# Side-chain swaps in a nanobody against an actinomycete carrier domain

An arginine on a helix near the target's C-terminus, one turn from a glutamate, marked the site examined here. The target was a carrier domain-containing protein from Actinomycetes, possibly a single domain of it, and the binder was a nanobody. All structures and binding outcomes below were predicted by computation, and none came from an experiment.

Target sequence: MAAQELITLQDIVRALRAAAGAGDGADLDGDVADVTFGELGYDSIAVLETIGALEREYGFSLGDEAVQEAQTPGQLLRLVAEATGSVAGLAA

Starting nanobody: QVQLQESGGGLVQPGGSLRLSCAASGFTFSDYPMSWVRQAPGEGREWVSSISDSGGKTYYADSVKGRFTIARDNVKNTLYLLMDSLKSDDTAVYYCARLDFEGDAYRPSYWGQGTQVTVSS

This is the structural model for those sequences.
């Protein structure tokens, strides 16, 4: 079954804003899909917190290596889509 | 041009097994995560399984966990779905799909013509 809810790039950005403070208020309003978390001002702890919040909210698990494999919000969304089947254009 | 071609479907009895294949061409297969999606008569398309670009991570819908296995061969540009313990509810056309990031979300931007799997007693 597809996930109950489509998870989008904006859901990733919302979790970034909520789970850890950006360094200096990084610009999350632009096109951030290909910007690394480091360039956005997020360290690995902040990324782990973001992943954990998404996992709790949507009920999935990416495993321990996800934080090392996803260097950008777009790459994180890719891992989430793979793990949950939350992709546009599919109906239950 | 991107082409995906599924094969290996057929008619099987409940409890039977099948192996589906998907031959990929026209793109760098190893750069893309891939999925299997199925569509039963009169139903929408249902996600079945996904595999990361390297093949190191695999994911399954709850309805198929423990019965289906997704695999890929990045040298032969082929995606597989090994289906065991088949049930009548598995009857569907099975598509392999390439996932692309478009707009604000991932979506299956390319898929093949599908292969029919029919499970009946």
């Amino acid at each position: 079954m597809a996930a109950q809810e489509l998870i989008t790039l904006q859901d990733i950005v919302r979790a970034l804003r909520a789970a850890a403070g950006a360094g200096d208020g990084a610009d999350l309003d632009g096109d951030v899909a290909d910007v690394t978390f480091g360039e956005l001002g997020y360290d690995s702890i902040a990324v782990l917190e973001t992943i954990g919040a998404l996992e709790r909210e949507y009920g999935f698990s990416l495993g321990d290596e996800a934080v090392q494999e996803a260097q950008t919000p777009g790459q994180l969304l890719r891992l989430v889509a793979e793990a949950t089947g939350s992709v546009a254009g599919l109906a239950a | 041009q991107v082409q995906l071609q599924e094969s290996g479907g057929g008619l099987v009895q409940p409890g039977g097994s099948l192996r589906l294949s998907c031959a990929a061409s026209g793109f760098t297969f190893s750069d893309y995560p891939m999925s299997w999606v199925r569509q039963a008569p009169g139903e929408g398309r249902e996600w079945v399984s996904s595999i990361s670009d390297s093949g190191g991570k695999t994911y399954y819908a709850d309805s198929v966990k423990g019965r289906f296995t997704i695999a890929r061969d990045n040298v032969k540009n082929t995606l597989y779905l090994l289906m065991d313990s088949l049930k009548s509810d598995d009857t569907a056309v099975y598509y392999c799909a390439r996932l692309d990031f478009e707009g604000d979300a991932y979506r299956p931007s390319y898929w093949g013509q599908g292969t029919q799997v029919t499970v009946s007693s």

Residues were numbered sequentially along each chain, without an antibody numbering scheme. Each step applied one or more swaps to the parent sequence, meaning the best nanobody up to that point.

## Step 1: A105->W

The CDR3 swap A105->W gave a much poorer predicted binder. Alanine had rested against target L6, whereas the tryptophan variant could not be placed with confidence. The large indole ring probably needed more room than this position offered.

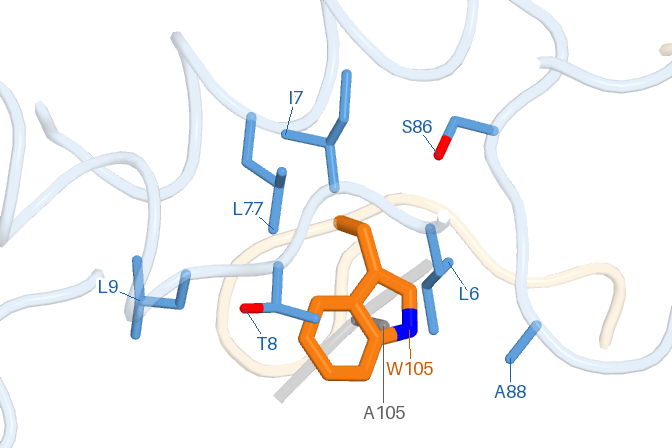
A105->W overlaid on the parent's pose near target L6, T8 and L77, with the old side chain gray, the new one orange and target residues blue. In every panel, a dashed line is a polar contact in that particular model; the text goes by what most predictions agree on, which may be fewer bonds.

## Step 2: Y59->A

With Y59->A in CDR2, the design came out behind in the prediction. The tyrosine had lain against target E82 and A83, and no reliable pose emerged without it. Trimming the ring to a methyl group likely removed useful packing surface.

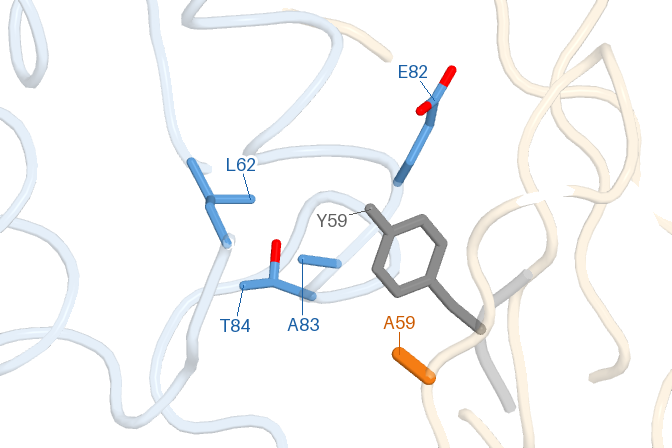
Y59->A beside target L62, E82, A83 and T84.

## Step 3: D104->V and P108->E

Pairing D104->V with P108->E in CDR3 left the design far behind in the prediction. D104 had touched target T8 and shared a backbone hydrogen bond with target L9, while P108 had met target V87. The variant's placement was uncertain. A charge beside that nonpolar valine may have been costly, but neither swap was tested alone.

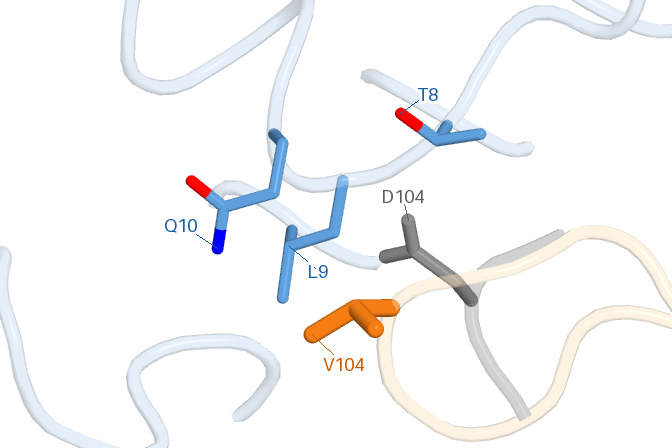
D104->V near target T8, L9 and Q10.

## Step 4: D53->P, D104->E and A105->V

Together, D53->P, D104->E and A105->V made a far poorer predicted binder. In the parent sequence, D53 of CDR2 formed a salt bridge with target R78, and the other two residues lay along target L6, T8 and L9. No dependable pose showed what replaced these contacts. Proline could not supply the salt bridge, which was one possible contribution.

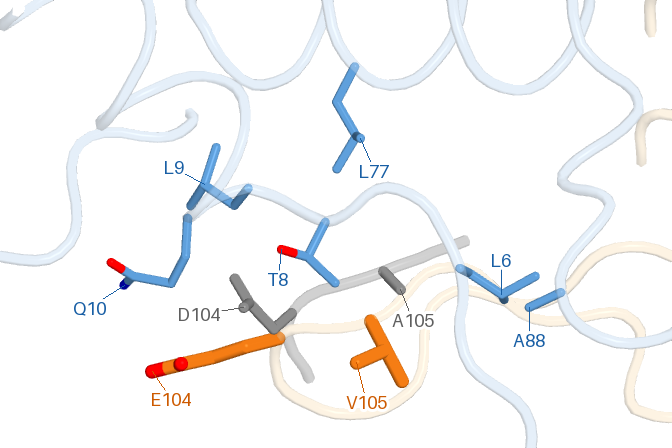
D104->E and A105->V near target L6, T8, L9 and Q10.

## Step 5: Y59->L and R107->Y

The prediction put Y59->L with R107->Y far behind the parent sequence. Y59 had covered target E82 and A83, while R107 in CDR3 had only grazed target A88. The variant found no convincing position. Loss of the aromatic ring at 59 was a plausible cause, consistent with step 2, although R107->Y could also have mattered.

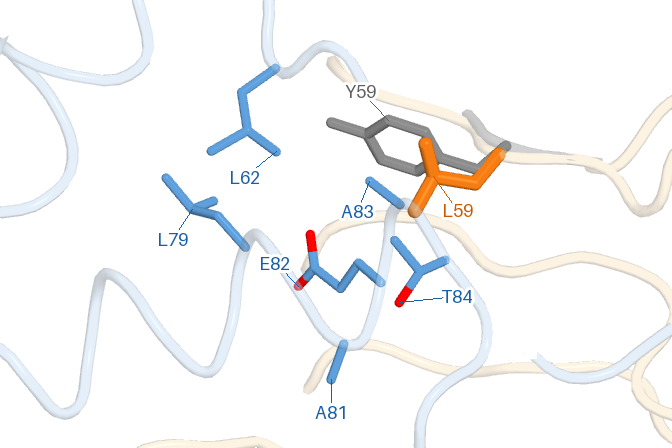
Y59->L overlaid on the parent's pose near target L62, E82 and A83.

## Step 6: P33->W

A much poorer predicted binder resulted from P33->W in CDR1. The compact proline had fitted against target R78 and E82, and the tryptophan's contacts could not be assigned reliably. Its bulk probably crowded this face of the helix.

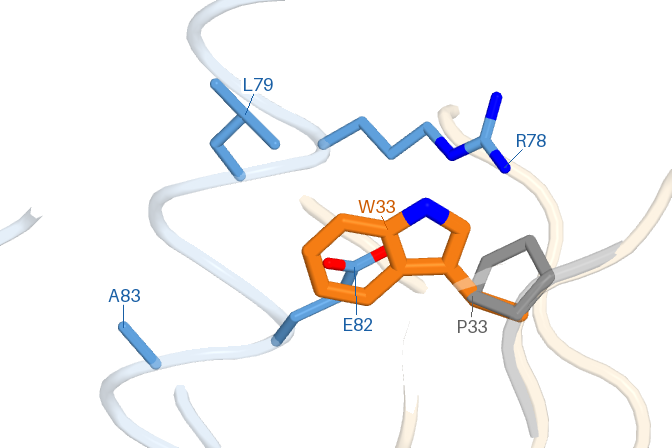
P33->W overlaid on the parent's pose near target R78, L79, E82 and A83.

## Step 7: K57->R, D104->G and A105->G

The variant carrying K57->R, D104->G and A105->G came out far behind in the prediction. K57 of CDR2 had formed a salt bridge with target E69, and the CDR3 pair had contacted target L6, T8 and L9. The new arrangement was unresolved. Arginine preserved the charge, so suspicion fell on the adjacent glycines, which removed side chains and may have loosened the loop.

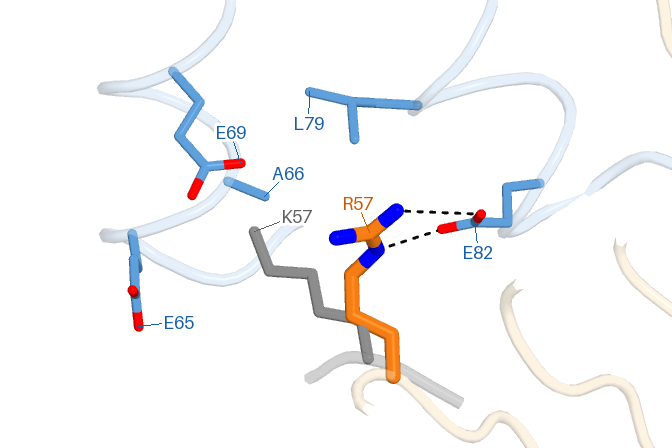
K57->R among target A66, E69, L79 and E82.

## Step 8: D53->H and A105->D

Combining D53->H and A105->D produced a far poorer predicted binder. The first swap removed the negative partner of target R78, and the second put a carboxylate where alanine had touched the nonpolar target L6. Either could have been harmful, but no trustworthy pose was available to tell. The starting design remained the parent sequence.

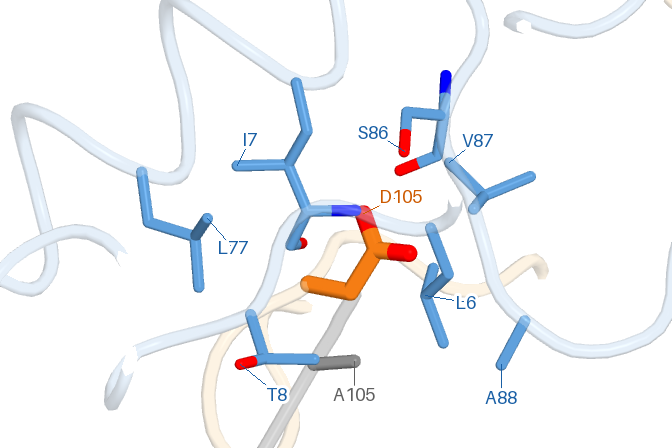
A105->D overlaid on the parent's pose near target L6, I7 and T8.

## Step 9: P33->S

P33->S gave a better predicted binder and was carried forward. Where proline had simply leaned on target R78 and E82, serine hydrogen-bonded to both and stayed in close contact with E82. A small hydroxyl side chain apparently suited this charged pair, offering a polar partner without tryptophan's bulk.

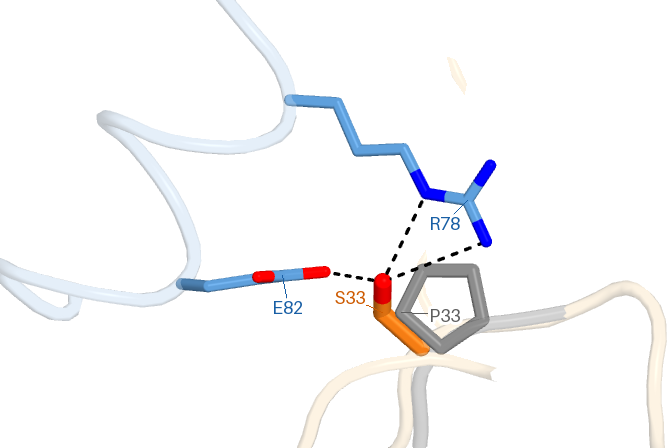
P33->S beside target R78 and E82.

## Step 10: Y32->E and I51->F

With Y32->E in CDR1 and I51->F in CDR2, the design fell far behind in the prediction. Y32 had brushed target R78, and E32 held no consistent contact. Position 51 remained at the fringe of target E82, while binder S52 gained a hydrogen bond to that glutamate. These contacts did not explain so large a decline.

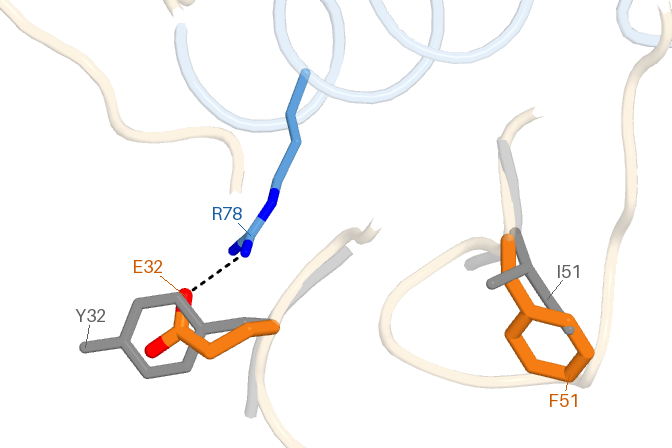
Y32->E and I51->F, shown with target R78.

## Step 11: D104->N and P108->Y

The pair D104->N and P108->Y came out ahead in the prediction, and both entered the parent sequence. N104 kept the backbone hydrogen bond with target L9 and touched target T8. Y108 retained the contact with target V87, reached target L90 and added a backbone hydrogen bond with target A88.

In the binder's framework, R45 newly met target L90, and W47 met target A83. Fuller coverage of the target's C-terminal stretch may have helped, though the gain could not be assigned to either swap.

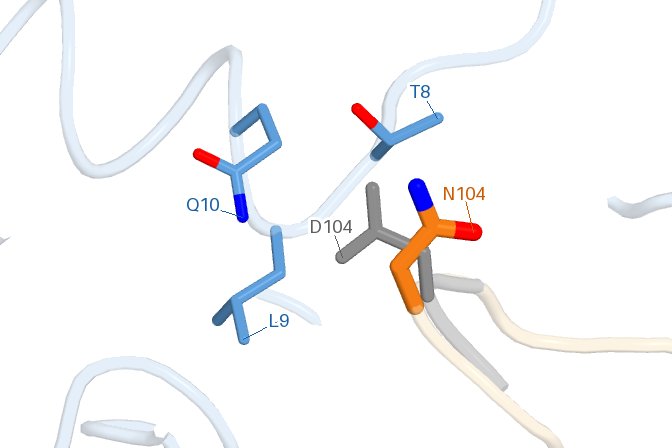
D104->N beside target T8, L9 and Q10.

## Step 12: K57->R, Y106->F and Y108->V

K57->R, Y106->F and Y108->V together yielded a better predicted binder, which became the parent sequence. R57 kept the salt bridge with target E69, added one with target E82 and lay against target A66 and L79, although it also approached the like charge of target R78.

F106 stayed against target L77, R78 and A81 but lost target V87. V108 gave up the tyrosine's packing against target V87 and L90, and both positions kept their backbone hydrogen bonds with target A88. Arginine's broad guanidinium group, bridging the glutamates, offered a plausible but unisolated explanation.

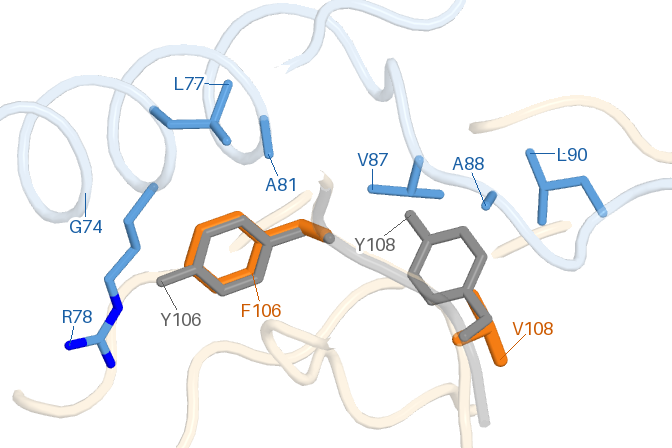
Y106->F and Y108->V among target L77, R78, A81, V87, A88 and L90.

## Step 13: S50->M and F106->Y

Introducing S50->M and F106->Y made a much poorer predicted binder. M50 in CDR2 still touched target E82 but lacked serine's hydrogen bond to its backbone. The binder shifted, with Y106 leaving target L77 and gaining hydrogen bonds to target E82 and the backbone of target S86. Binder W47 and F101 picked up contacts, but S33 lost its hold on target R78 and E82. The longer methionine may have displaced this polar network.

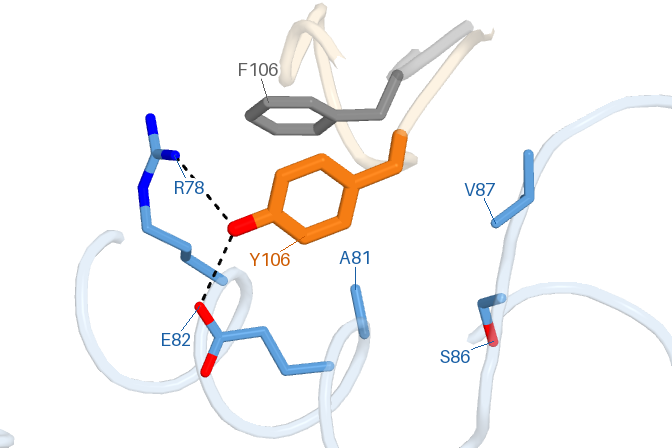
F106->Y near target R78, A81, E82 and S86, with the parent overlaid on the variant's pose.

## Step 14: A105->V and F106->Y

A105->V with F106->Y came out about level in the prediction and was not retained. Valine kept the contact with target L6 and added target T8, while binder N104 lost its T8 contact and its hydrogen bond to target Q10. Y106 reproduced the phenylalanine's contacts. Tyrosine thus seemed tolerable here, pointing toward methionine as the problem in step 13.

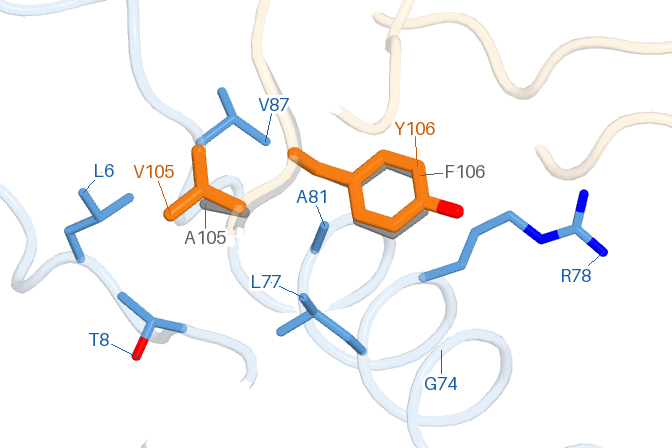
A105->V and F106->Y near target L6, T8, L77, R78 and A81.

## Step 15: D31->E

Predicted binding was essentially unchanged by D31->E, so the parent sequence stood. Both acids in this CDR1 position only skimmed target R78, suggesting that an extra methylene mattered little at the rim of the interface.

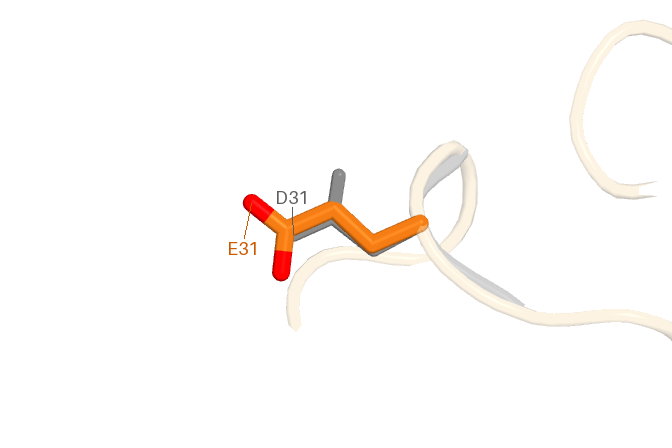
D31->E, with no target residue near enough to be drawn.

## Step 16: D53->E, N104->D and F106->Y

The combination of D53->E, N104->D and F106->Y finished behind in the prediction. E53 preserved the salt bridge with target R78 but brought its negative charge near target E82, and binder S33 lost its hydrogen bond to target R78. D104 held on to target T8 and L9 but lost target Q10, while contacts at 106 were unchanged. Charge repulsion and the missing hydrogen bonds could each have contributed.

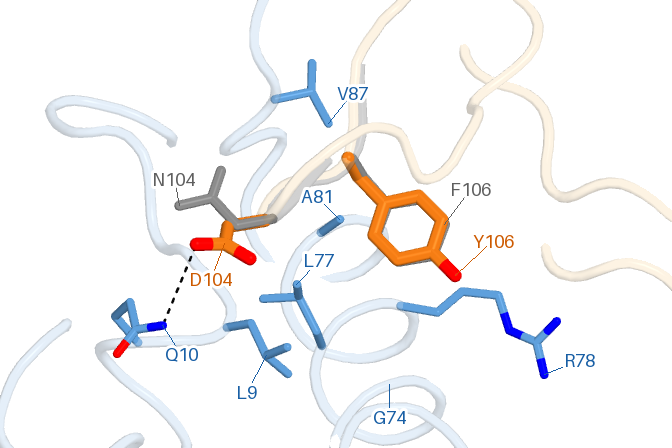
N104->D and F106->Y near target L9, Q10, L77, R78 and A81.

## Step 17: F106->D

On its own, F106->D gave a far poorer predicted binder. The ring had covered target L77, R78 and A81, whereas aspartate made no lasting contact, even through its backbone. The pose moved, bringing binder F101 from target A33 onto target R78 and A81 and breaking the hydrogen bond between binder S33 and target R78. A short, charged side chain apparently could not replace a ring on this largely nonpolar patch.

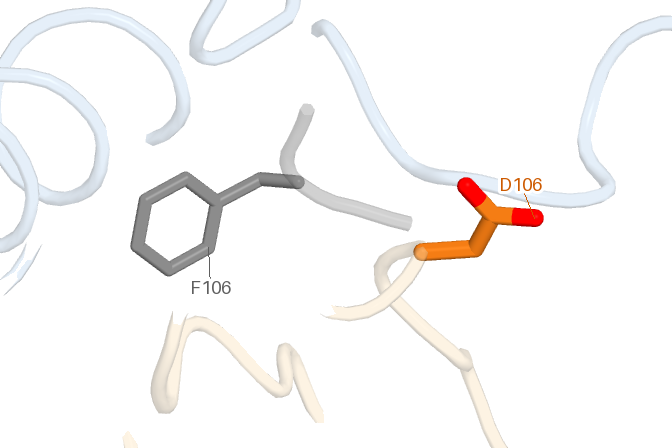
F106->D with the parent overlaid on the variant's pose and no target residue near enough to be drawn.

## Step 18: S33->Q

S33->Q placed the design behind the parent sequence in the prediction. Glutamine still touched target E82 but lost serine's hydrogen bonds to target R78 and E82. Binder S50 also lost its bond to the target backbone, and binder D53 its salt bridge. Polarity alone seemed insufficient, with the longer side chain probably disturbing its neighbours.

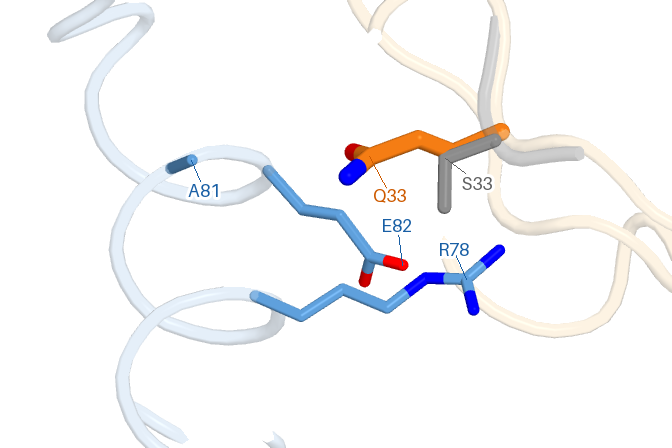
S33->Q beside target R78, A81 and E82.

## The final design and the target's preferences

The best design was the one from step 12, a far better predicted binder than the start, with a confidently modelled interface. Its net changes were P33->S, K57->R, D104->N, Y106->F and P108->V.

Final nanobody: QVQLQESGGGLVQPGGSLRLSCAASGFTFSDYSMSWVRQAPGEGREWVSSISDSGGRTYYADSVKGRFTIARDNVKNTLYLLMDSLKSDDTAVYYCARLDFEGNAFRVSYWGQGTQVTVSS

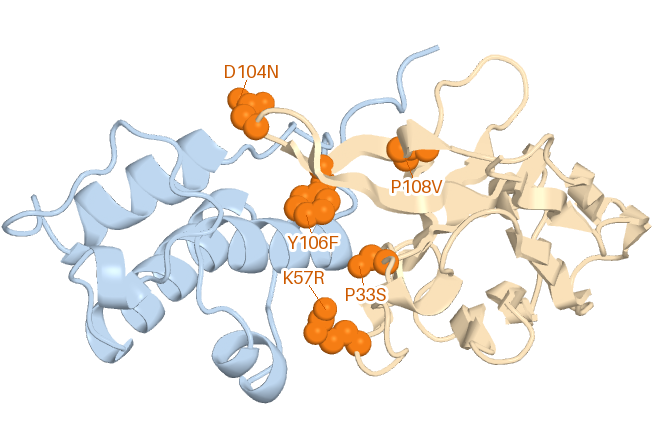
The final complex, with the target pale blue, the binder pale orange and side chains that differ from the start as orange spheres.

Around target R78 and E82, the predictions favored a closely fitted polar network on the binder: small hydroxyl side chains at 33 and 50, a short acid at 53, and an arginine at 57 reaching target E69 and E82. They also favored aromatic rings at 59, against target E82 and A83, and at 106, where phenylalanine or tyrosine covered target L77, R78 and A81.

Elsewhere in CDR3, the preferred design had asparagine at 104 beside target T8, L9 and Q10, a small nonpolar residue at 105 against target L6, and backbone hydrogen bonds from 106 and 108 to target A88. Single swaps supported the preferences at 33, 59, 105 and 106, while the others rested on combined changes. The predictions argued against bulk at 33 or 105, removal of the ring at 59 or 106 and, less certainly, longer side chains at 50 or 53 and acids at 105 or 108.